# Shaping an antibody Fv against ThiS

The antibody covers a patch of hydrophobic and charged side chains on ThiS, a bacterial sulfur carrier protein, together with its glycine-rich C-terminal tail. Structures and binding effects here are all computed, with no experimental measurement behind them.

Target sequence: MTIKVNGKDILIEKAVTVKELLEIQKVEMPDYVTVQINDEILDKGDFETLTVKEGDVVEFLYFMGGGAL

Starting design: VH: QVQLVQSGAEVKKPGSSVKVSCKTSGGTSKIYSDNWVRQAPGQGPEWMGRVFPILEITNYAQKFQGRITITADKSTSTAYMELSSLTSEDTAIYYCARIELQRDGTLKRYWGQGTLVTVSS VL: QSVLTQPPSASGTPGQRVTISCSGSSSNIGSEEVNWYQHLPGTAPKLLMSSNDNRASGVPARFSGSKSGTSASLAISGLRSEDEADYYCASADSITDSTVFGGGTKLTVL

Binder residues carry H: for the heavy chain or L: for the light chain, while target residues have no prefix. Numbering is sequential along each chain and follows no antibody scheme.

Initially, the heavy-chain loops cover Tyr32, Thr34, Ile41, Lys44 and Phe63, and the terminal Leu69 sits between the two antibody chains.

## Candidate 1

Q: What does H:Arg109Lys do in CDR-H3?

A: Predicted binding is about the same, so the working design keeps arginine. Either residue hydrogen-bonds to the Ala68 backbone and rests against Leu69, suggesting that both long, positive side chains can do this job.

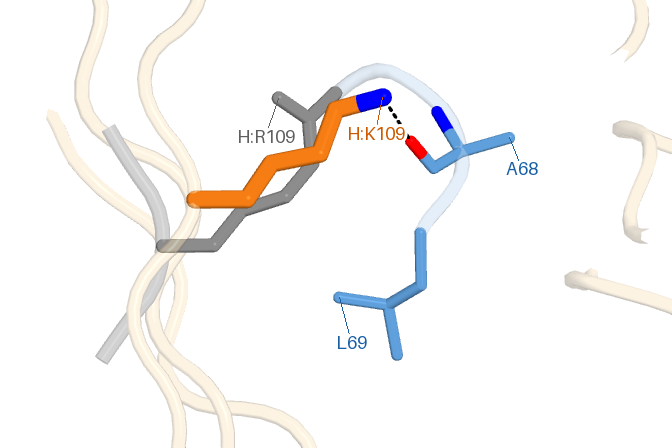
H:Arg109Lys beside Ala68 and Leu69, with the old side chain gray, the new one orange and target residues blue. These views use one predicted model apiece and draw its polar contacts as dashes; only those that persist from model to model count as bonds in the text.

## Candidate 2

Q: How does L:Ala90Leu fare in CDR-L3?

A: It gives a comparable predicted binder and is not kept. Alanine only grazes Leu69, whereas leucine sits against it. However, L:Thr99 and L:Phe101 lose their contacts with Leu69, so gain and loss may cancel.

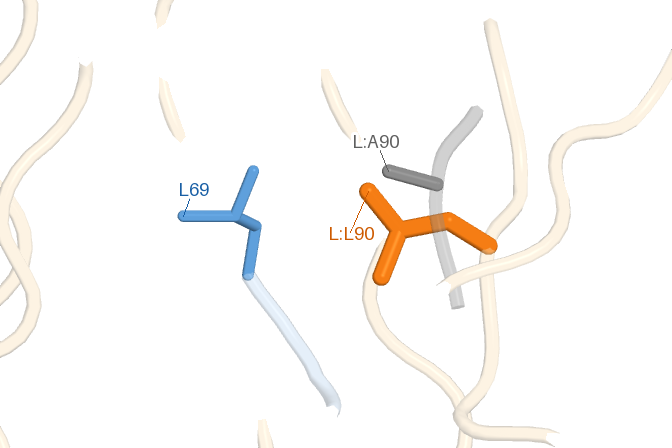
L:Ala90Leu beside Leu69.

## Candidate 3

Q: What follows from H:Ser33Thr in CDR-H1?

A: This is a better predicted binder and becomes the working design. Serine just brushes Phe63 and Gly66, while threonine settles against Phe63 and Gly65, its extra methyl group probably improving the fit. Nearby, H:Ile54 gains contact with Asp43 and H:Leu55 with Val33, although hydrogen bonds to Gly65 and Lys44 are lost.

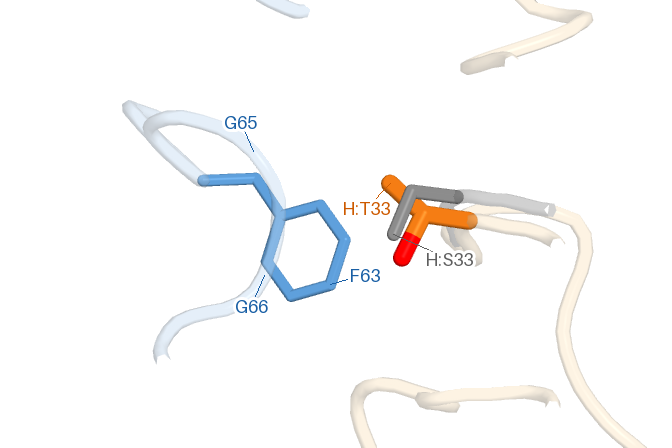
H:Ser33Thr with Phe63, Gly65 and Gly66.

## Candidate 4

Q: What happens with H:Leu55Asp in CDR-H2?

A: The result is a far poorer predicted binder, so leucine stays. Leucine lies against Tyr32 and Val33, but aspartate finds no lasting contact. The binder shifts, leaving Thr34 and Ile41 as CDR-H1 meets Glu28 and Met29. A short, charged side chain probably suits this hydrophobic patch badly.

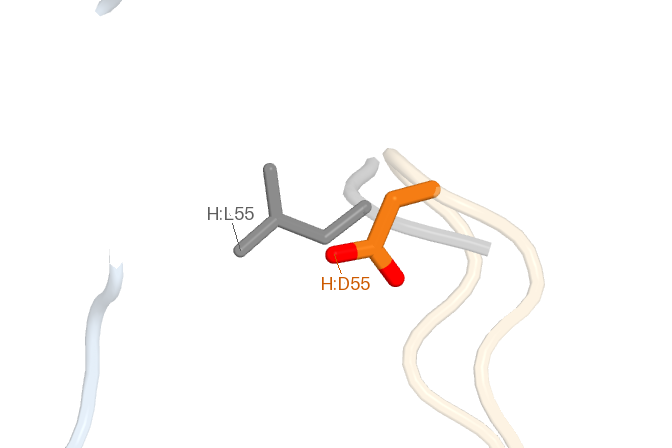
H:Leu55Asp, with the old binder laid onto the new pose and no target residue near enough to draw.

## Candidate 5

Q: How does CDR-H3 respond to H:Leu101Phe?

A: The candidate is a poorer predicted binder and is set aside. Phenylalanine keeps leucine's contact with Phe63 and adds Gly66, but H:Ile31 loses Thr34 and H:Ile54 loses its backbone hydrogen bond with Lys44. Accommodating the ring may disturb the neighbouring loops.

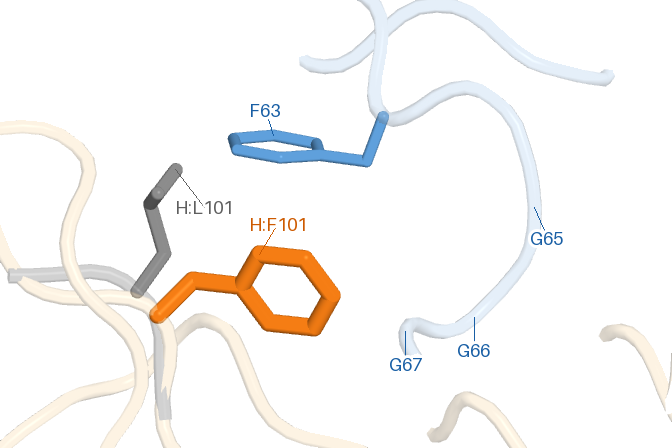
H:Leu101Phe with Phe63 and Gly65 through Gly67.

## Candidate 6

Q: What comes of H:Ala97Pro at the base of CDR-H3?

A: Proline makes a poorer predicted binder, and alanine remains. Both touch Leu69. Although contacts with the tail's glycines are gained elsewhere, L:Asn35 loses its hydrogen bond to the Ala68 backbone. Proline's rigid ring may alter how the tail's end is seated.

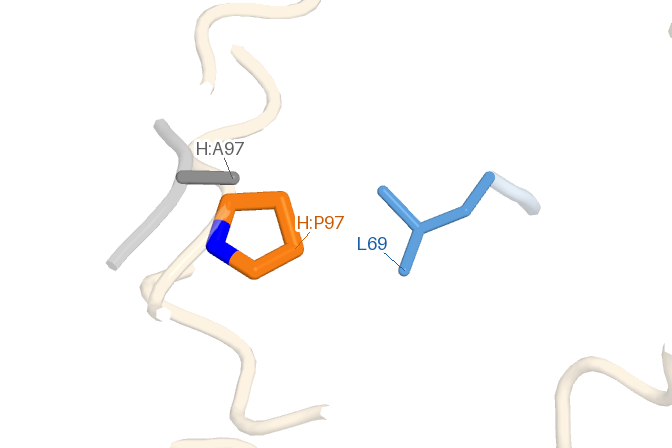
H:Ala97Pro beside Leu69.

## Candidate 7

Q: What is the effect of H:Leu107Lys in CDR-H3?

A: A better predicted binder results, and the change is carried forward. Lysine preserves leucine's contact with Phe63 and also reaches Gly66, hydrogen-bonding to its backbone. Glycine leaves its backbone accessible, which plausibly suits a long side chain tipped with a donor. H:Thr33 also gains a hydrogen bond to the Gly65 backbone.

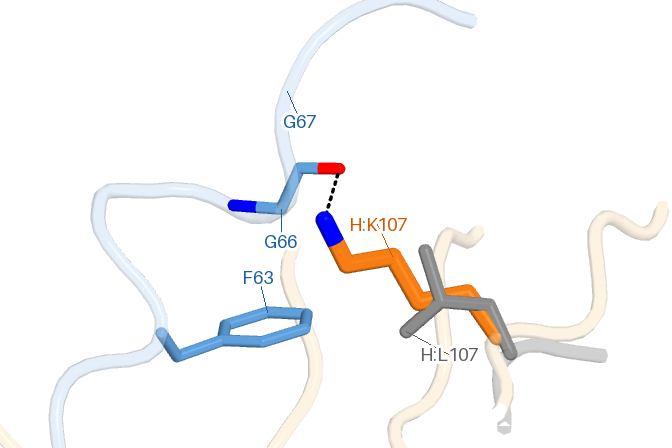
H:Leu107Lys with Phe63, Gly66 and Gly67.

## Candidate 8

Q: How does H:Ile54Thr fare in CDR-H2?

A: It is a better predicted binder, and threonine joins the working design. Isoleucine's contacts with Ile41, Leu42 and Asp43 disappear, while the backbone-to-backbone hydrogen bond with Lys44 persists. Meanwhile H:Lys30 gains a salt bridge with Asp43 and a hydrogen bond to the Ile41 backbone. The smaller, more polar residue may help by making room for that lysine.

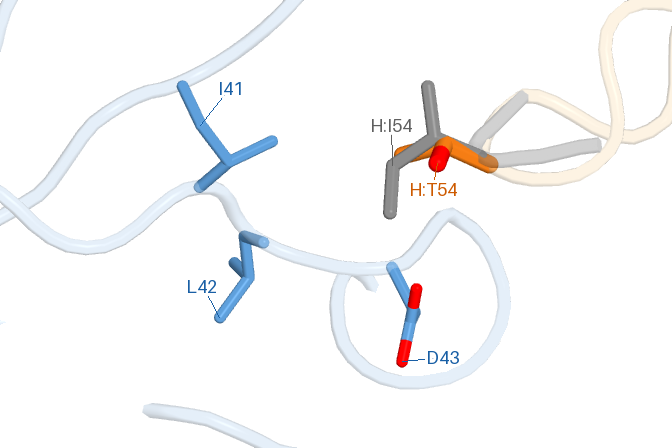
H:Ile54Thr with Ile41, Leu42 and Asp43.

## Candidate 9

Q: What does H:Arg103Ile do in CDR-H3?

A: Predicted binding is essentially unchanged, and arginine is retained. Neither residue makes sustained contact with the target, which probably explains why such different chemistry matters so little.

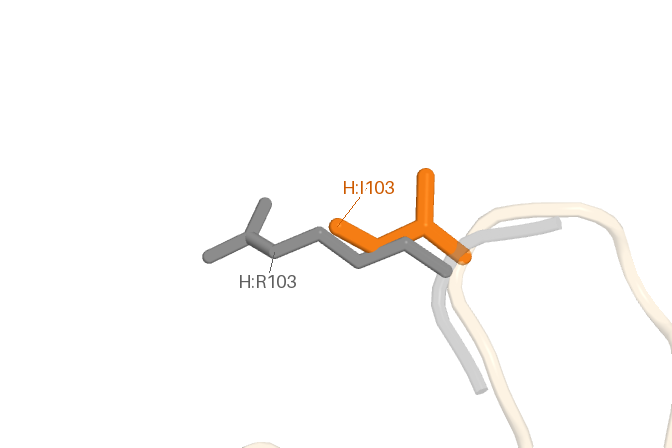
H:Arg103Ile, with no target residue near enough to draw.

## Candidate 10

Q: What happens when H:Leu101Phe is made in the present working design?

A: Again it gives a poorer predicted binder and is dropped. The ring touches Gly66 as well as Phe63, but now H:Thr33 loses its hold on Phe63 and Gly65. In both settings, added bulk here seems to cost contacts elsewhere.

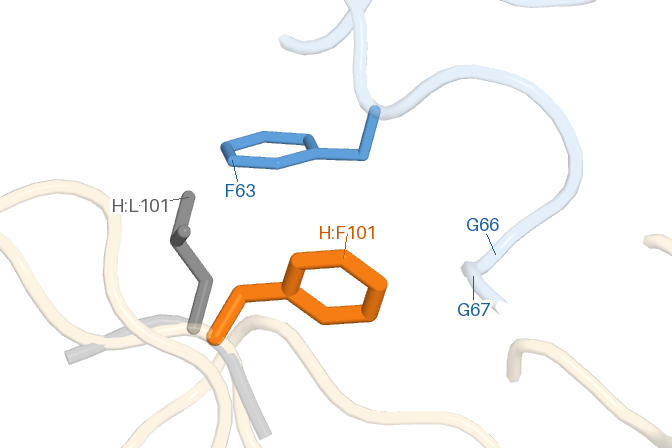
H:Leu101Phe with Phe63, Gly66 and Gly67.

## Candidate 11

Q: What follows from H:Lys30His in CDR-H1?

A: With histidine the design is a poorer predicted binder, so lysine stays. Histidine still touches Ile41 but lacks the hydrogen bond to its backbone and the salt bridge with Asp43. Being shorter and mostly neutral, it probably cannot replace lysine's charged tip.

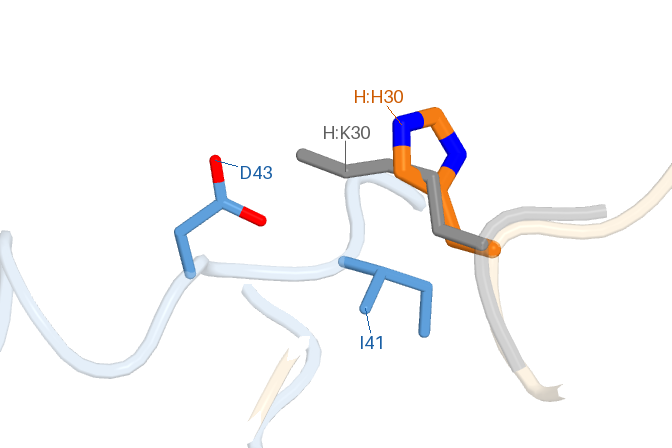
H:Lys30His with Ile41 and Asp43.

## Candidate 12

Q: How does CDR-H3 respond to H:Ile99Val?

A: The two are similar predicted binders, and isoleucine remains. Valine, one carbon smaller, keeps Gly66 and Leu69 but loses Phe63, as does H:Thr33. The contacts do not explain why these losses cost so little.

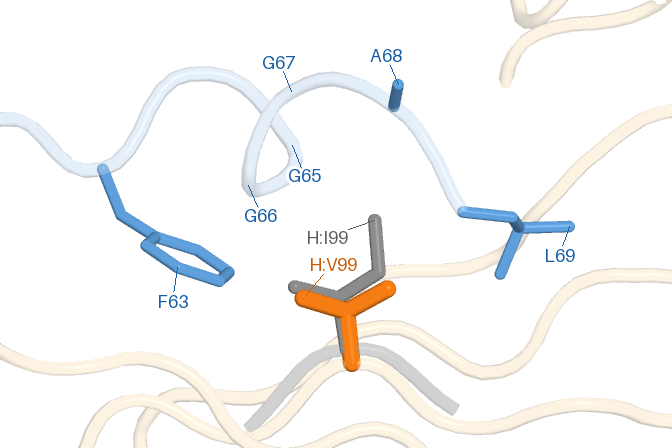
H:Ile99Val with Phe63 and Gly65 through Leu69.

## Candidate 13

Q: What comes of H:Asn35Tyr in CDR-H1?

A: This is a far poorer predicted binder and is not adopted. Tyrosine touches Leu69 as asparagine does, but H:Ile31 loses Thr34, and H:Thr33 loses Phe63 and its hydrogen bond to Gly65. The large ring may crowd the space around the tail.

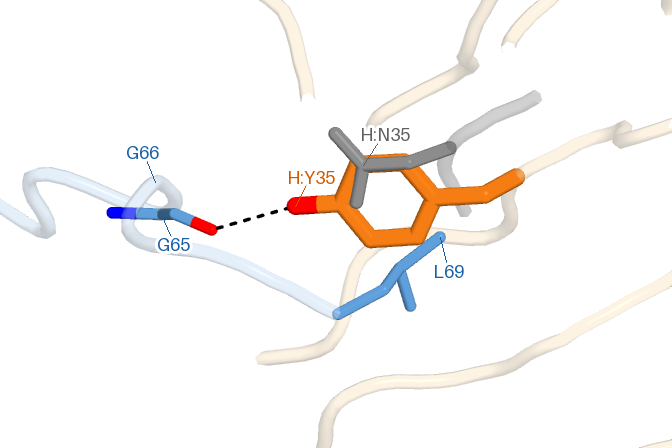
H:Asn35Tyr with Gly65, Gly66 and Leu69.

## Candidate 14

Q: What about H:Asn35Leu at the same position?

A: Leucine also makes a far poorer predicted binder, so asparagine stays. Contact with Leu69 persists, but H:Lys30 loses its polar links to Ile41 and Asp43, and H:Thr33 its hydrogen bond to Gly65. Since leucine is near asparagine in size, the position seems to need polarity as well as compactness.

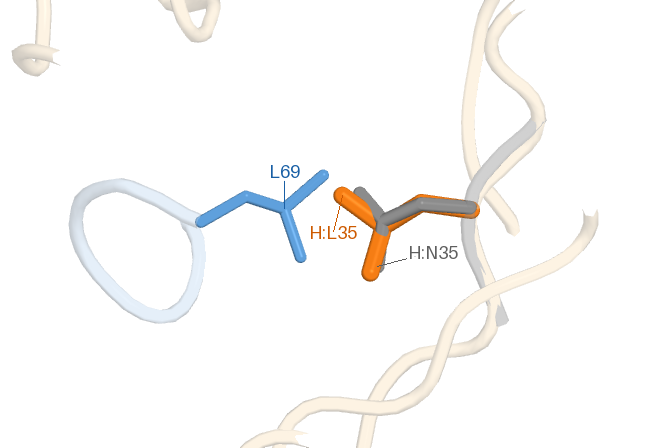
H:Asn35Leu beside Leu69.

## Candidate 15

Q: What is the effect of H:Lys107Asn in CDR-H3?

A: The candidate is a poorer predicted binder, and lysine is kept. Asparagine hydrogen-bonds to the backbone of Met64 instead of Gly66. Despite new contacts elsewhere, H:Thr33 loses Gly65 and H:Lys30 its hydrogen bond to Ile41. Leucine lacks a side-chain donor and asparagine is short, so lysine's advantage may lie in reach, hydrogen bonding and perhaps charge.

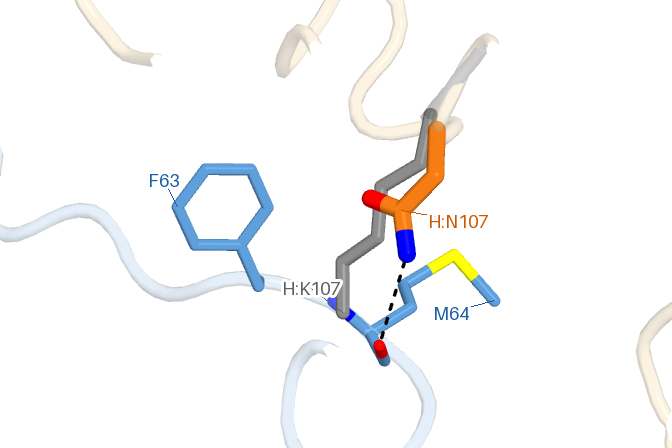
H:Lys107Asn with Phe63 and Met64, the old binder laid onto the new pose.

## The resulting design

The best design carries H:Ser33Thr/H:Ile54Thr/H:Leu107Lys. It is a far better predicted binder than the start, and its interface is modelled with confidence.

Final sequence: VH: QVQLVQSGAEVKKPGSSVKVSCKTSGGTSKIYTDNWVRQAPGQGPEWMGRVFPTLEITNYAQKFQGRITITADKSTSTAYMELSSLTSEDTAIYYCARIELQRDGTKKRYWGQGTLVTVSS VL: QSVLTQPPSASGTPGQRVTISCSGSSSNIGSEEVNWYQHLPGTAPKLLMSSNDNRASGVPARFSGSKSGTSASLAISGLRSEDEADYYCASADSITDSTVFGGGTKLTVL

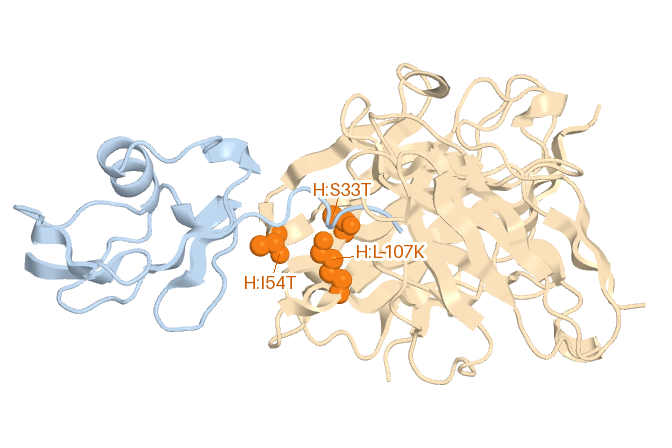
The whole final complex, with the target pale blue, the binder pale orange and the changed side chains as orange spheres.

## What ThiS wants from a binder

Along the tail, the predictions favor hydrogen bonds to the backbone: H:Thr33 to Gly65, H:Lys107 to Gly66, and arginine or lysine at H:109 to Ala68. L:Asn35, L:Tyr37 and L:Thr99 hold the backbone of Leu69, though they are not varied here. Beside Leu69, compact, polar H:Asn35 and small H:Ala97 are preferred.

On the body of ThiS, the predictions favor hydrophobic H:Leu55 against Tyr32 and Val33, positive H:Lys30 at Asp43, and a small, polar H:Thr54 nearby. Against Phe63, they prefer leucine to phenylalanine at H:101.

They argue most strongly against aspartate at H:55 and tyrosine or leucine at H:35, and also against proline at H:97, histidine at H:30 and asparagine at H:107. A new contact is best judged alongside what the rest of the interface gives up for it.